Q: The target is a DUF4398 domain-containing protein from a Desulfobacteraceae bacterium, possibly one domain of it, and the binder is an antibody Fv.

Target: MLKEKTIRKFIGISVLTLSLLSGACASGTPPVAKISDVENAIVRARESTAMTYAPLDLKFAEEKLKEAKSLVAQKDYLSASQLLDEALIDAKLAEAKSRSEREKMQTAEMRESIDQMRKEIERKSQGQ

Starting binder: VH: QVQLQESGPGLVKPSETLSLTCTVSGYSITSGYSWNWIRQPFGKGLEWMGYIRYNGIIIFNPSLKNRVTISRDTSKNQFSLKLSSVTAADTAVYYCARSEHFGNLAYWGQGTTVTVSS VL: DIQMTQSPSSLSASVGDRVTITCRASQDIDNYLNWYQQKPGKAPKLLIYYASNLQSGVPSRFSGSGSGTDYTFTISSLQPEDIATYFCQQTDDFPWTFGGGTKLEIK

Here is the predicted structure of the unmutated complex.
């Protein structure tokens, strides 16, 4: 049995108490929204082909997410939140690097396609 | 060059607390990486006990959580292990080690043997 | 916890032989697998990290491969100094766990 099941039950209880204990909820609340934000950012980075163009930044984000989930299981929510902030930055960096490399690749492919069309036109005009 | 060295008592009585220190040279324990404790009972496999990250974040093996304390003294560039309520099952060689991004344990101390006996 | 099943538990081979050791994880570990060599009375030494990357200073006769749940460690041509126990380690999820080890002997 993974500790994540226990964490989800605790997360539900913590959400109820947040509305009643502002200070304690801030320090004792599982960072559910941050986990979701990091997971979504990793998905966006993968959709931008970060496995190819920014694999280290993507892996750093994924590793910090795993570490943060273990910290949630230990009920160390402040440390978990700190790592999730770092993971979000790494995931967004992976996405940004990947978009930049994809744009360079698409430009190079367009130039090659244009060059091939020019060569084809030239060959046909010489044959005629 | 990074070096790690374990130190502490080699004999601990049952029910007492095992206390070990790892002294690190050639790299500051607050500059990066994670600083691990691993143990190995004689003739048996390795057990990861937990680590302290360079920024002070600590992760424990859940099977040992209630008995394990990991701490550091940054002024001496040391990190430490305490294991409470020891029994004969805790007799092992204890290693400190530095882990990198893939959890790969690239630098190890030489190990220190701790025997739990009356 | 992720269980690591390592086989064989012991192995005897001749100098020059190709040696293969396997580790199977109880779930997909996405190449978060490291291999270690441990000689008697010494600490483990990292050989391979992230399934297939050779640690700096490790001879090229050592290699790793695999994916998902199944990983393989290979010594292409066994040398006398390779007498040791070999361990795999997964780092995909906490707690980090090790295989039971393979004791390698030379005939």
């Amino acid at each position: 049995m993974l500790k994540e099941k226990t964490i989800r039950k605790f997360i539900g209880i913590s959400v109820l108490t947040l509305s009643l204990l502002s200070g304690a909820c801030a320090s004792g609340t599982p960072p559910v929204a941050k986990i979701s934000d990091v997971e979504n950012a990793i998905v966006r980075a993968r959709e931008s082909t970060a496995m190819t163009y920014a694999p280290l930044d993507l892996k750093f984000a994924e590793e910090k997410l795993k570490e943060a989930k273990s910290l949630v299981a230990q009920k160390d929510y402040l440390s978990a939140s700190q790592l999730l902030d770092e993971a979000l930055i790494d995931a967004k960096l992976a996405e940004a690097k990947s978009r930049s490399e994809r744009e360079k690749m698409q430009t190079a492919e367009m130039r090659e396609s244009i060059d091939q069309m020019r060569k084809e036109i030239e060959r046909k005009s010489q044959g005629q | 060059q990074v070096q790690l060295q374990e130190s502490g008592p080699g004999l601990v009585k049952p029910s007492e607390t095992l206390s070990l220190t790892c002294t690190v040279s050639g790299y500051s324990i607050t500059s990066g990486y994670s600083w691990n404790w691993i143990r190995q009972p004689f003739g048996k496999g390795l057990e990861w006990m937990g680590y302290i990250r360079y920024n002070g974040i600590i992760i424990f093996n859940p099977s040992l959580k209630n008995r394990v304390t990991i701490s550091r003294d940054t002024s001496k560039n040391q990190f430490s292990l305490k294991l409470s309520s020891v029994t004969a099952a805790d007799t092992a060689v204890y290693y400190c080690a530095r882990s990198e991004h893939f959890g790969n344990l690239a630098y190890w101390g030489q190990g220190t043997t701790v025997t739990v006996s009356s | 916890d992720i269980q690591m099943t390592q086989s064989p538990s012991s192995l005897s081979a001749s100098v020059g032989d190709r040696v293969t050791i396997t580790c199977r994880a109880s779930q997909d570990i996405d190449n978060y697998l490291n291999w270690y060599q441990q000689k008697p009375g010494k600490a483990p030494k990292l050989l391979i990290y992230y399934a297939s990357n050779l640690q700096s200073g490790v001879p090229s006769r050592f290699s790793g491969s695999g994916s998902g749940t199944d990983y393989t460690f290979t010594i292409s041509s066994l040398q006398p100094e390779d007498i040791a126990t070999y361990f795999c380690q997964q780092t995909d999820d906490f707690p980090w766990t090790f295989g039971g080890g393979t004791k390698l002997e030379i005939k």

Where do they meet?

A: On a helical surface of the target. One part is rich in charge, with Lys59, Glu62, Glu63, Lys66 and Glu67, and has Phe60 alongside. Another offers Leu71 and Leu83, together with the polar Ser70, Gln74 and Ser79. Numbering is sequential along each chain, and binder residues are marked heavy or light.

In CDR-H2, heavy Tyr51 and Arg53 engage target Glu67, heavy Ile57 and Ile59 lie against the leucine patch, and the backbone at heavy Ile58 and Phe60 hydrogen-bonds to target Gln74. CDR-H3 rests on target Lys59 and Phe60, while the light chain spans target Lys59 to Ser70. All structures here are computed, and every outcome comes from comparing predicted interfaces, with nothing measured.

Q: Each trial is compared with the parent sequence, meaning the best design so far. What does light Y50W do?

A: It ranks level with the parent sequence and is not kept. Light Tyr50, in CDR-L2, lies against target Lys59 and hydrogen-bonds to it. Tryptophan keeps the packing but loses the bond. Meanwhile, light Asp30 gains a salt bridge to that lysine and light Tyr32 settles against it, so the gains and the loss may cancel.

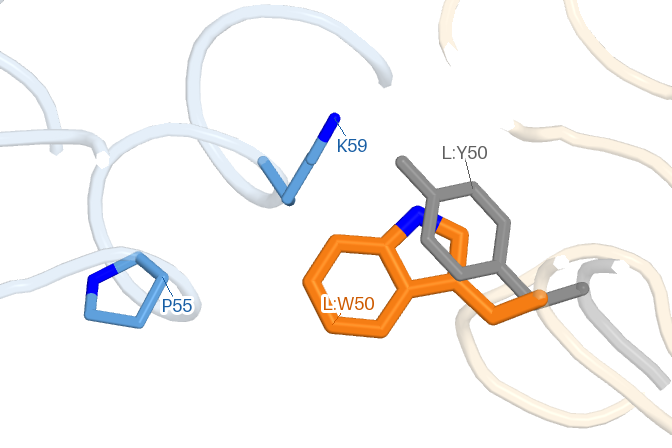
Light Y50W near target Pro55 and Lys59, with the old side chain in gray, the new one in orange and target residues in blue. Each close-up shows one of several predicted models, with close polar atoms joined by dashes; a bond that most other predictions lack is treated as absent in the text.

Q: What about heavy I57L and I59L together with light Y50T and F94I?

A: The combination underperforms badly in silico and is dropped. In the parent sequence, heavy Ile57 contacts target Leu71, Ser79 and Leu83, and heavy Ile59 contacts Glu67, Ser70 and Leu71. Light Tyr50 holds target Lys59, and light Phe94 covers Lys66, Glu67 and Ser70. The variant cannot be placed reliably on the target, so there are no new contacts to read, and no one change can be blamed.

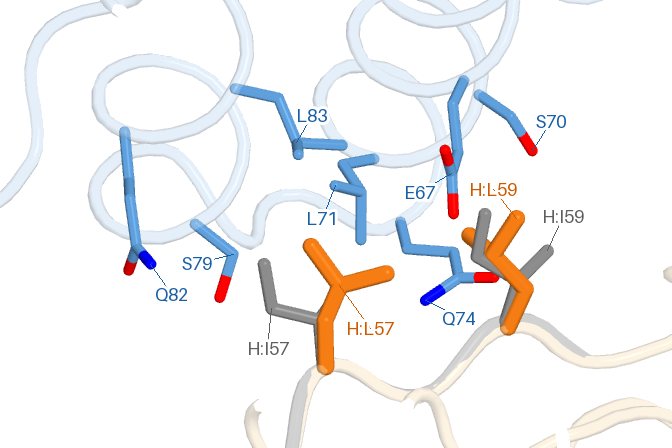
Heavy I57L and I59L overlaid on the parent's pose, near target Glu67, Ser70, Leu71, Ser79 and Leu83.

Q: How does light Y50Q fare?

A: It comes out ahead in the prediction and becomes the parent sequence. Glutamine only grazes target Lys59, giving up the tyrosine's hydrogen bond and packing. The contacts do not explain the gain, though it suggests that an aromatic ring is unnecessary here.

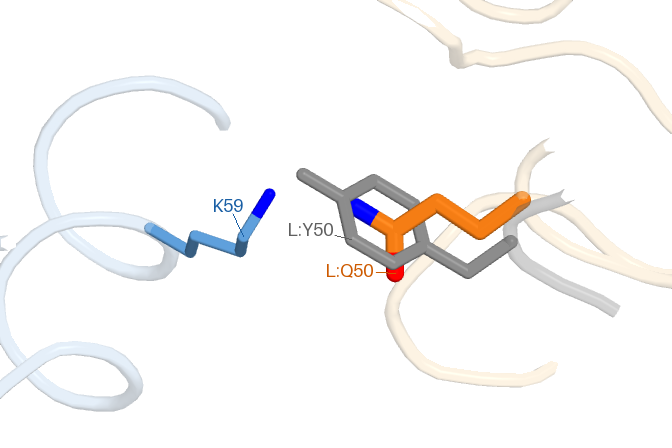
Light Y50Q beside target Lys59.

Q: And heavy F102T?

A: It ranks far lower, so phenylalanine stays. Heavy Phe102, in CDR-H3, lies against target Lys59, whose side chain has a long hydrocarbon stretch below its charge. With threonine, the prediction finds no dependable binding arrangement. A short, polar side chain probably offers too little nonpolar surface for this spot.

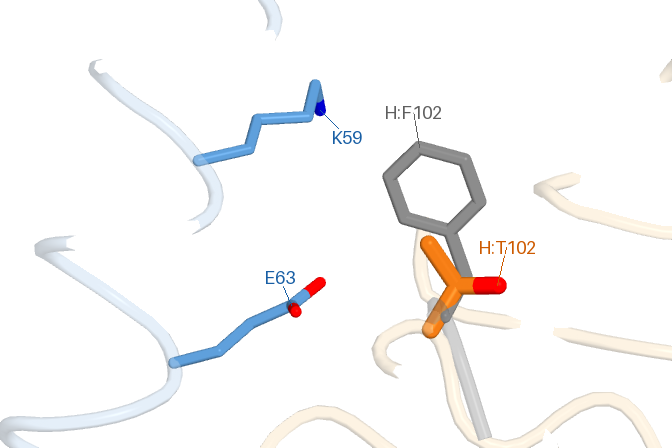
Heavy F102T overlaid on the parent's pose, near target Lys59 and Glu63.

Q: What happens with heavy I57L alone?

A: It falls far behind in the prediction and is discarded. Isoleucine reaches target Leu71, Ser79 and Leu83, whereas leucine keeps only Leu83. The two are equal in size and similarly hydrophobic, but isoleucine branches closer to the backbone, and that shape seems to fit the patch. This change may also have contributed to the result of the earlier combination that contained it.

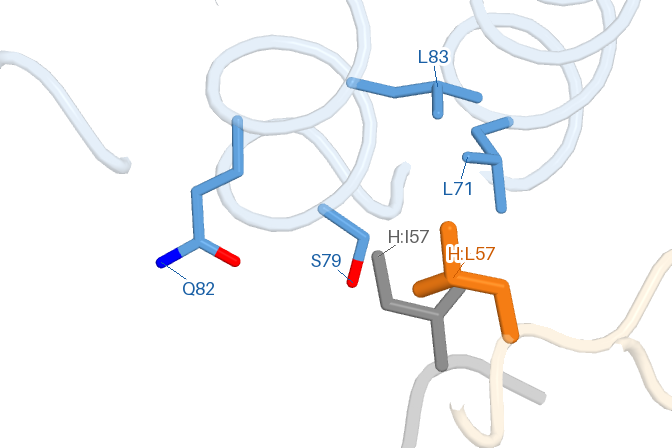
Heavy I57L among target Leu71, Ser79, Gln82 and Leu83.

Q: What comes of heavy H101Y with light Q50F, D93Y and F94L?

A: The set underperforms by a wide margin in silico, and the parent sequence stands. Beforehand, heavy His101 rests on target Phe60 and light Phe94 covers target Lys66, Glu67 and Ser70. Light Gln50 just brushes target Lys59, and light Asp93 has no lasting contact. The variant's position is too uncertain to interpret. Both sets that replace light Phe94 fare poorly, but neither isolates it.

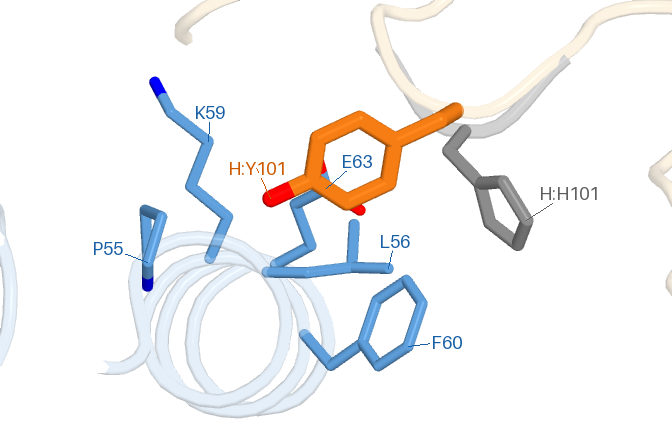
Heavy H101Y overlaid on the parent's pose, near target Leu56, Lys59, Phe60 and Glu63.

Q: What is the effect of heavy R53N?

A: It ranks much lower and is not carried forward. Heavy Arg53 lies along target Glu67 and forms a salt bridge with it. Asparagine is shorter and neutral, and with it the modelled complex has no well-defined arrangement. The arginine's charge, its reach or both appear to matter.

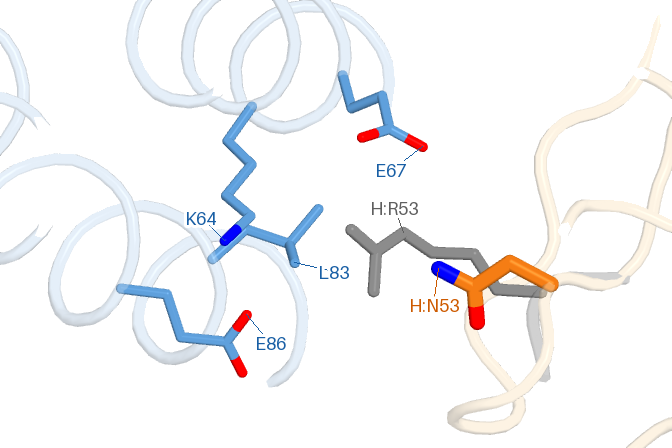
Heavy R53N overlaid on the parent's pose, near target Lys64, Glu67, Leu83 and Glu86.

Q: How about heavy Y54H and F102L with light Y32D and N53D?

A: Together they outperform the parent sequence in silico, and all four are carried forward. Where heavy Phe102 met target Lys59, leucine also reaches Leu56 and Phe60, a natural setting for a hydrophobic side chain. Light Tyr32 only skimmed target Lys59, Glu62 and Lys66, while aspartate sits against Lys59 and forms a salt bridge with it. Light Asp30 also gains a backbone hydrogen bond with that lysine.

There is a possible cost, since light Asp32 and Asp92 now lie near the like charge of target Glu63. Heavy position 54 and light position 53 make no steady contact before or after. The new packing and salt bridge are plausible causes of the gain, but the credit cannot be divided.

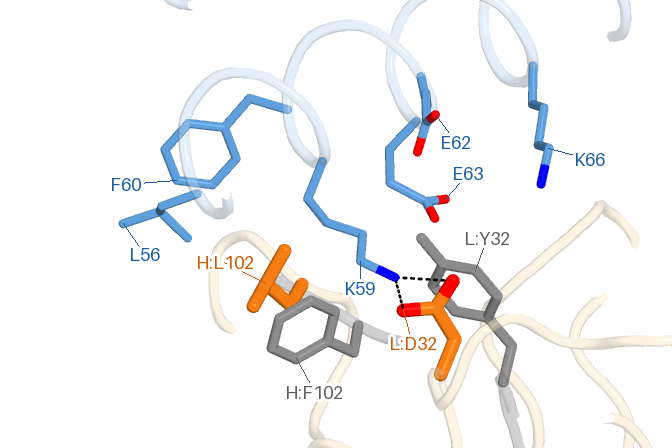
Heavy F102L and light Y32D with target Leu56, Lys59, Phe60, Glu62, Glu63 and Lys66.

Q: What does heavy G103F do?

A: It ranks higher and gives the new parent sequence. Glycine at this CDR-H3 position has no stable contact, whereas phenylalanine lies across target Glu63 and Glu67. Glutamates have hydrocarbon stems that a ring can cover, so it probably fills unused space. In addition, heavy Arg53 now touches target Leu83, and light Asp32 and Asp92 are no longer close to target Glu63, which may ease repulsion.

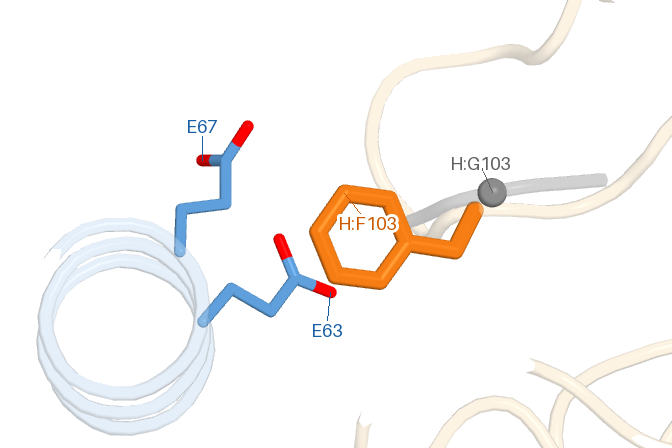
Heavy G103F with target Glu63 and Glu67.

Q: And heavy R53L?

A: It comes out far behind in the prediction, so arginine remains. Heavy Arg53 here both forms the salt bridge to target Glu67 and leans on target Leu83. Leucine could in principle suit the nonpolar neighbor, but it cannot pair with the glutamate, and no trustworthy placement emerges. Since a polar and a hydrophobic replacement both fare so poorly, the long, positive side chain is probably what counts.

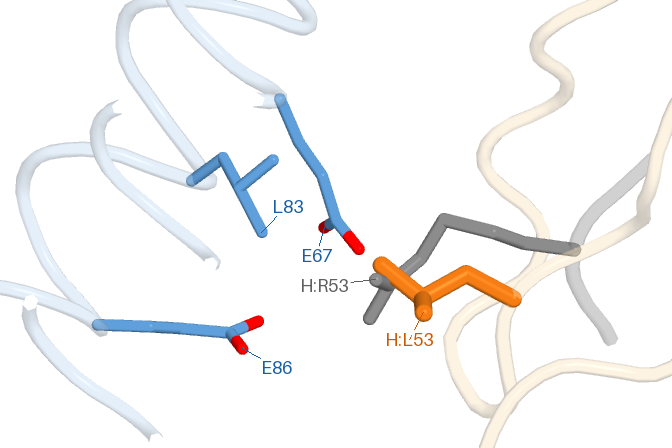
Heavy R53L near target Glu67, Leu83 and Glu86.

Q: What about light D32W?

A: The prediction puts it about even with the parent sequence, which keeps its aspartate. Tryptophan trades the salt bridge to target Lys59 for broad contact with Lys59, Glu62, Glu63 and Lys66. Around it, heavy Leu102 gains a backbone hydrogen bond with target Glu63 but leaves Leu56, heavy Phe103 reaches target Lys66, and light Gln50 hydrogen-bonds to target Lys59. Light Asp30 loses its salt bridge and backbone bond with that lysine. Wide coverage seems able to stand in for charge pairing here.

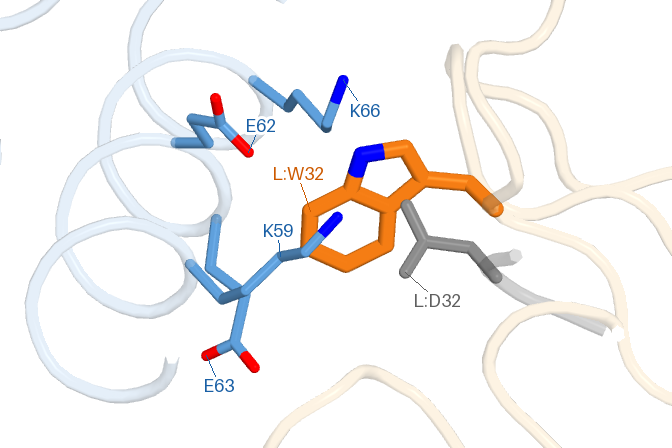
Light D32W with target Lys59, Glu62, Glu63 and Lys66.

Q: How does light D92Y compare?

A: It ranks about the same and is not adopted. Light Asp92, in CDR-L3, holds target Lys66 by a salt bridge and a backbone hydrogen bond. Tyrosine keeps the backbone bond and lies against the lysine, while light Phe94 loses touch with target Ser70. Again, a ring against a lysine appears to be worth about as much as a salt bridge.

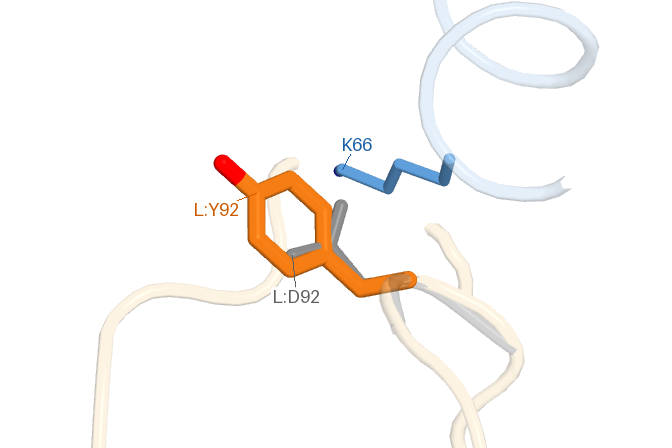
Light D92Y beside target Lys66, with the old binder overlaid on the new pose.

Q: What happens with heavy L102F and F103M plus light D32Y and Q50Y?

A: The group underperforms in silico and is set aside. Heavy Phe102 keeps the leucine's contact with target Leu56, exchanges Phe60 for Lys59, and adds a backbone hydrogen bond with Glu63. Heavy Met103 covers the same glutamates as phenylalanine did. Light Tyr32 gives up the salt bridge to target Lys59, instead hydrogen-bonding to Glu62 and touching Glu63 and Lys66. Light Tyr50 regains its hydrogen bond and packing with target Lys59.

Elsewhere, light Asp30 loses its bonds to target Lys59, and light Asp92 loses its backbone bond with target Lys66. These losses may outweigh the new contacts, though no single change is isolated.

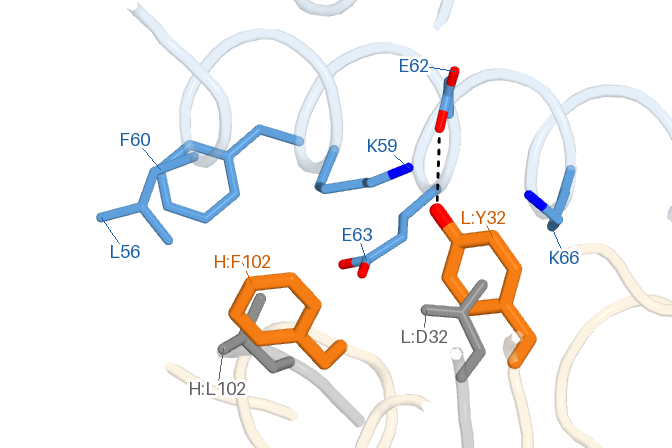
Heavy L102F and light D32Y with target Leu56, Lys59, Phe60, Glu62, Glu63 and Lys66.

Q: What does heavy Y51R do?

A: It ranks lower, and tyrosine stays. The hydrogen bond to target Glu67 becomes a salt bridge, heavy Asn55 gains a hydrogen bond to target Glu86, and heavy Ile57 touches target Gln82. However, heavy Ile58 loses its backbone bond with target Gln74, heavy Phe103 comes off target Glu67, and light Asp30 loses a salt bridge it has in the parent sequence with target Arg46. Heavy Arg53 already pairs with Glu67, so another arginine may add little while unsettling the fit.

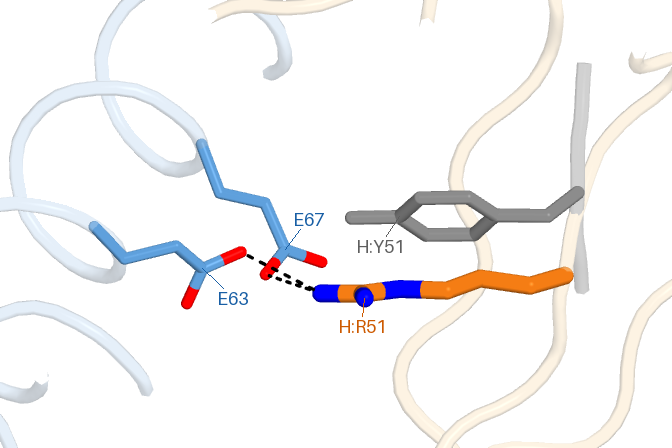
Heavy Y51R near target Glu63 and Glu67.

Q: And light D30S?

A: It makes little difference in the prediction, and the parent sequence is unchanged. Light Asp30, in CDR-L1, has salt bridges to target Arg46 and Lys59 and a backbone hydrogen bond with Lys59, but it also sits near the negative Glu62. Serine only brushes Lys59. Attraction and repulsion go together, which may be why the effect is so small.

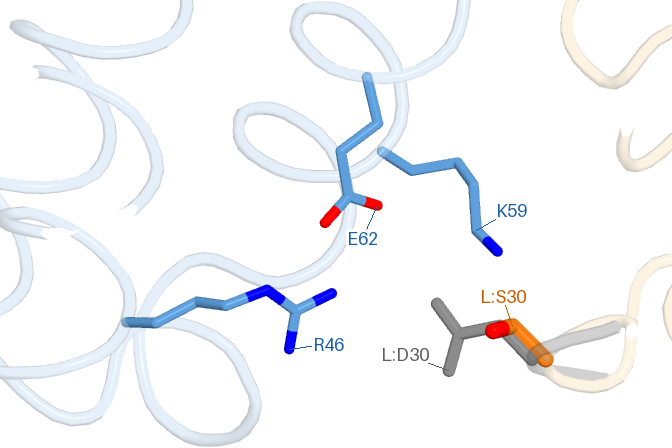
Light D30S near target Arg46, Lys59 and Glu62.

Q: How does heavy N55H fare?

A: It comes out behind in the prediction and is not kept. Asparagine and histidine alike make only glancing contact with target Gln82, so the direct contact does not explain the result. Elsewhere, heavy Arg53 leaves target Leu83, light Asp30 loses its salt bridge to target Arg46, and light Asp32 is again near target Glu63. The bulkier ring may shift how the whole antibody sits.

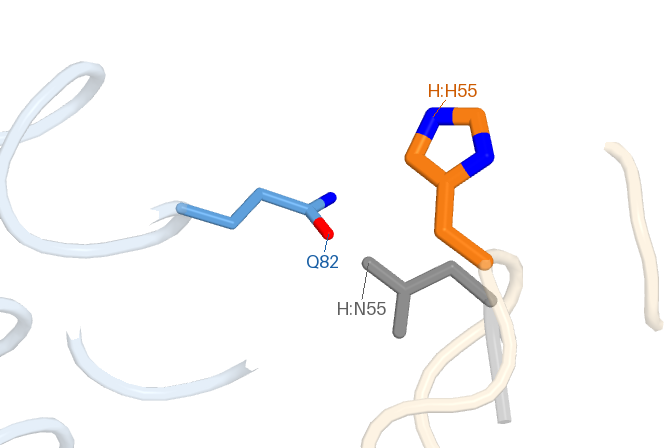
Heavy N55H beside target Gln82.

Q: Which design ranks highest overall?

A: The one carrying heavy Y54H, F102L and G103F with light Y32D, Q50 from the Y50Q change, and N53D. It far outperforms the starting design in silico and its interface is predicted with confidence, although whether it really binds is unknown.

Final binder: VH: QVQLQESGPGLVKPSETLSLTCTVSGYSITSGYSWNWIRQPFGKGLEWMGYIRHNGIIIFNPSLKNRVTISRDTSKNQFSLKLSSVTAADTAVYYCARSEHLFNLAYWGQGTTVTVSS VL: DIQMTQSPSSLSASVGDRVTITCRASQDIDNDLNWYQQKPGKAPKLLIYQASDLQSGVPSRFSGSGSGTDYTFTISSLQPEDIATYFCQQTDDFPWTFGGGTKLEIK

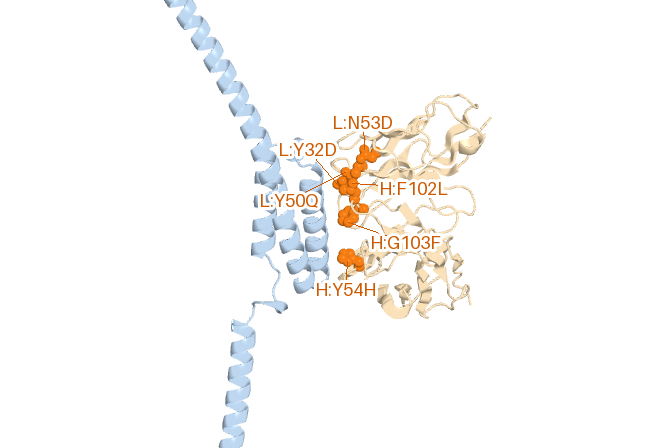
The whole final complex, with the target in pale blue, the binder in pale orange and the side chains that differ from the start as orange spheres.

Q: What does this target want from a binder?

A: The predictions favor a well-preserved CDR-H2: a long, positive arginine at heavy 53 and a hydrogen-bonding tyrosine at heavy 51 for target Glu67, and isoleucine at heavy 57 for the Leu71 and Leu83 patch. In CDR-H3, they favor a sizeable hydrophobic side chain at heavy 102, with leucine in the best design, and phenylalanine over glycine at heavy 103 to cover target Glu63 and Glu67. Heavy Ile59, heavy His101, light Phe94 and the backbone bonds to target Gln74 also persist in the best design, though none is tested alone.

The light chain looks more flexible in what it accepts around target Lys59 and Lys66. Aspartate or a large ring serves at light 32 and 92, aspartate or serine at light 30, and glutamine ranks above tyrosine at light 50. The predictions argue against neutral replacements for heavy Arg53, leucine at heavy 57, threonine at heavy 102, arginine at heavy 51 and histidine at heavy 55.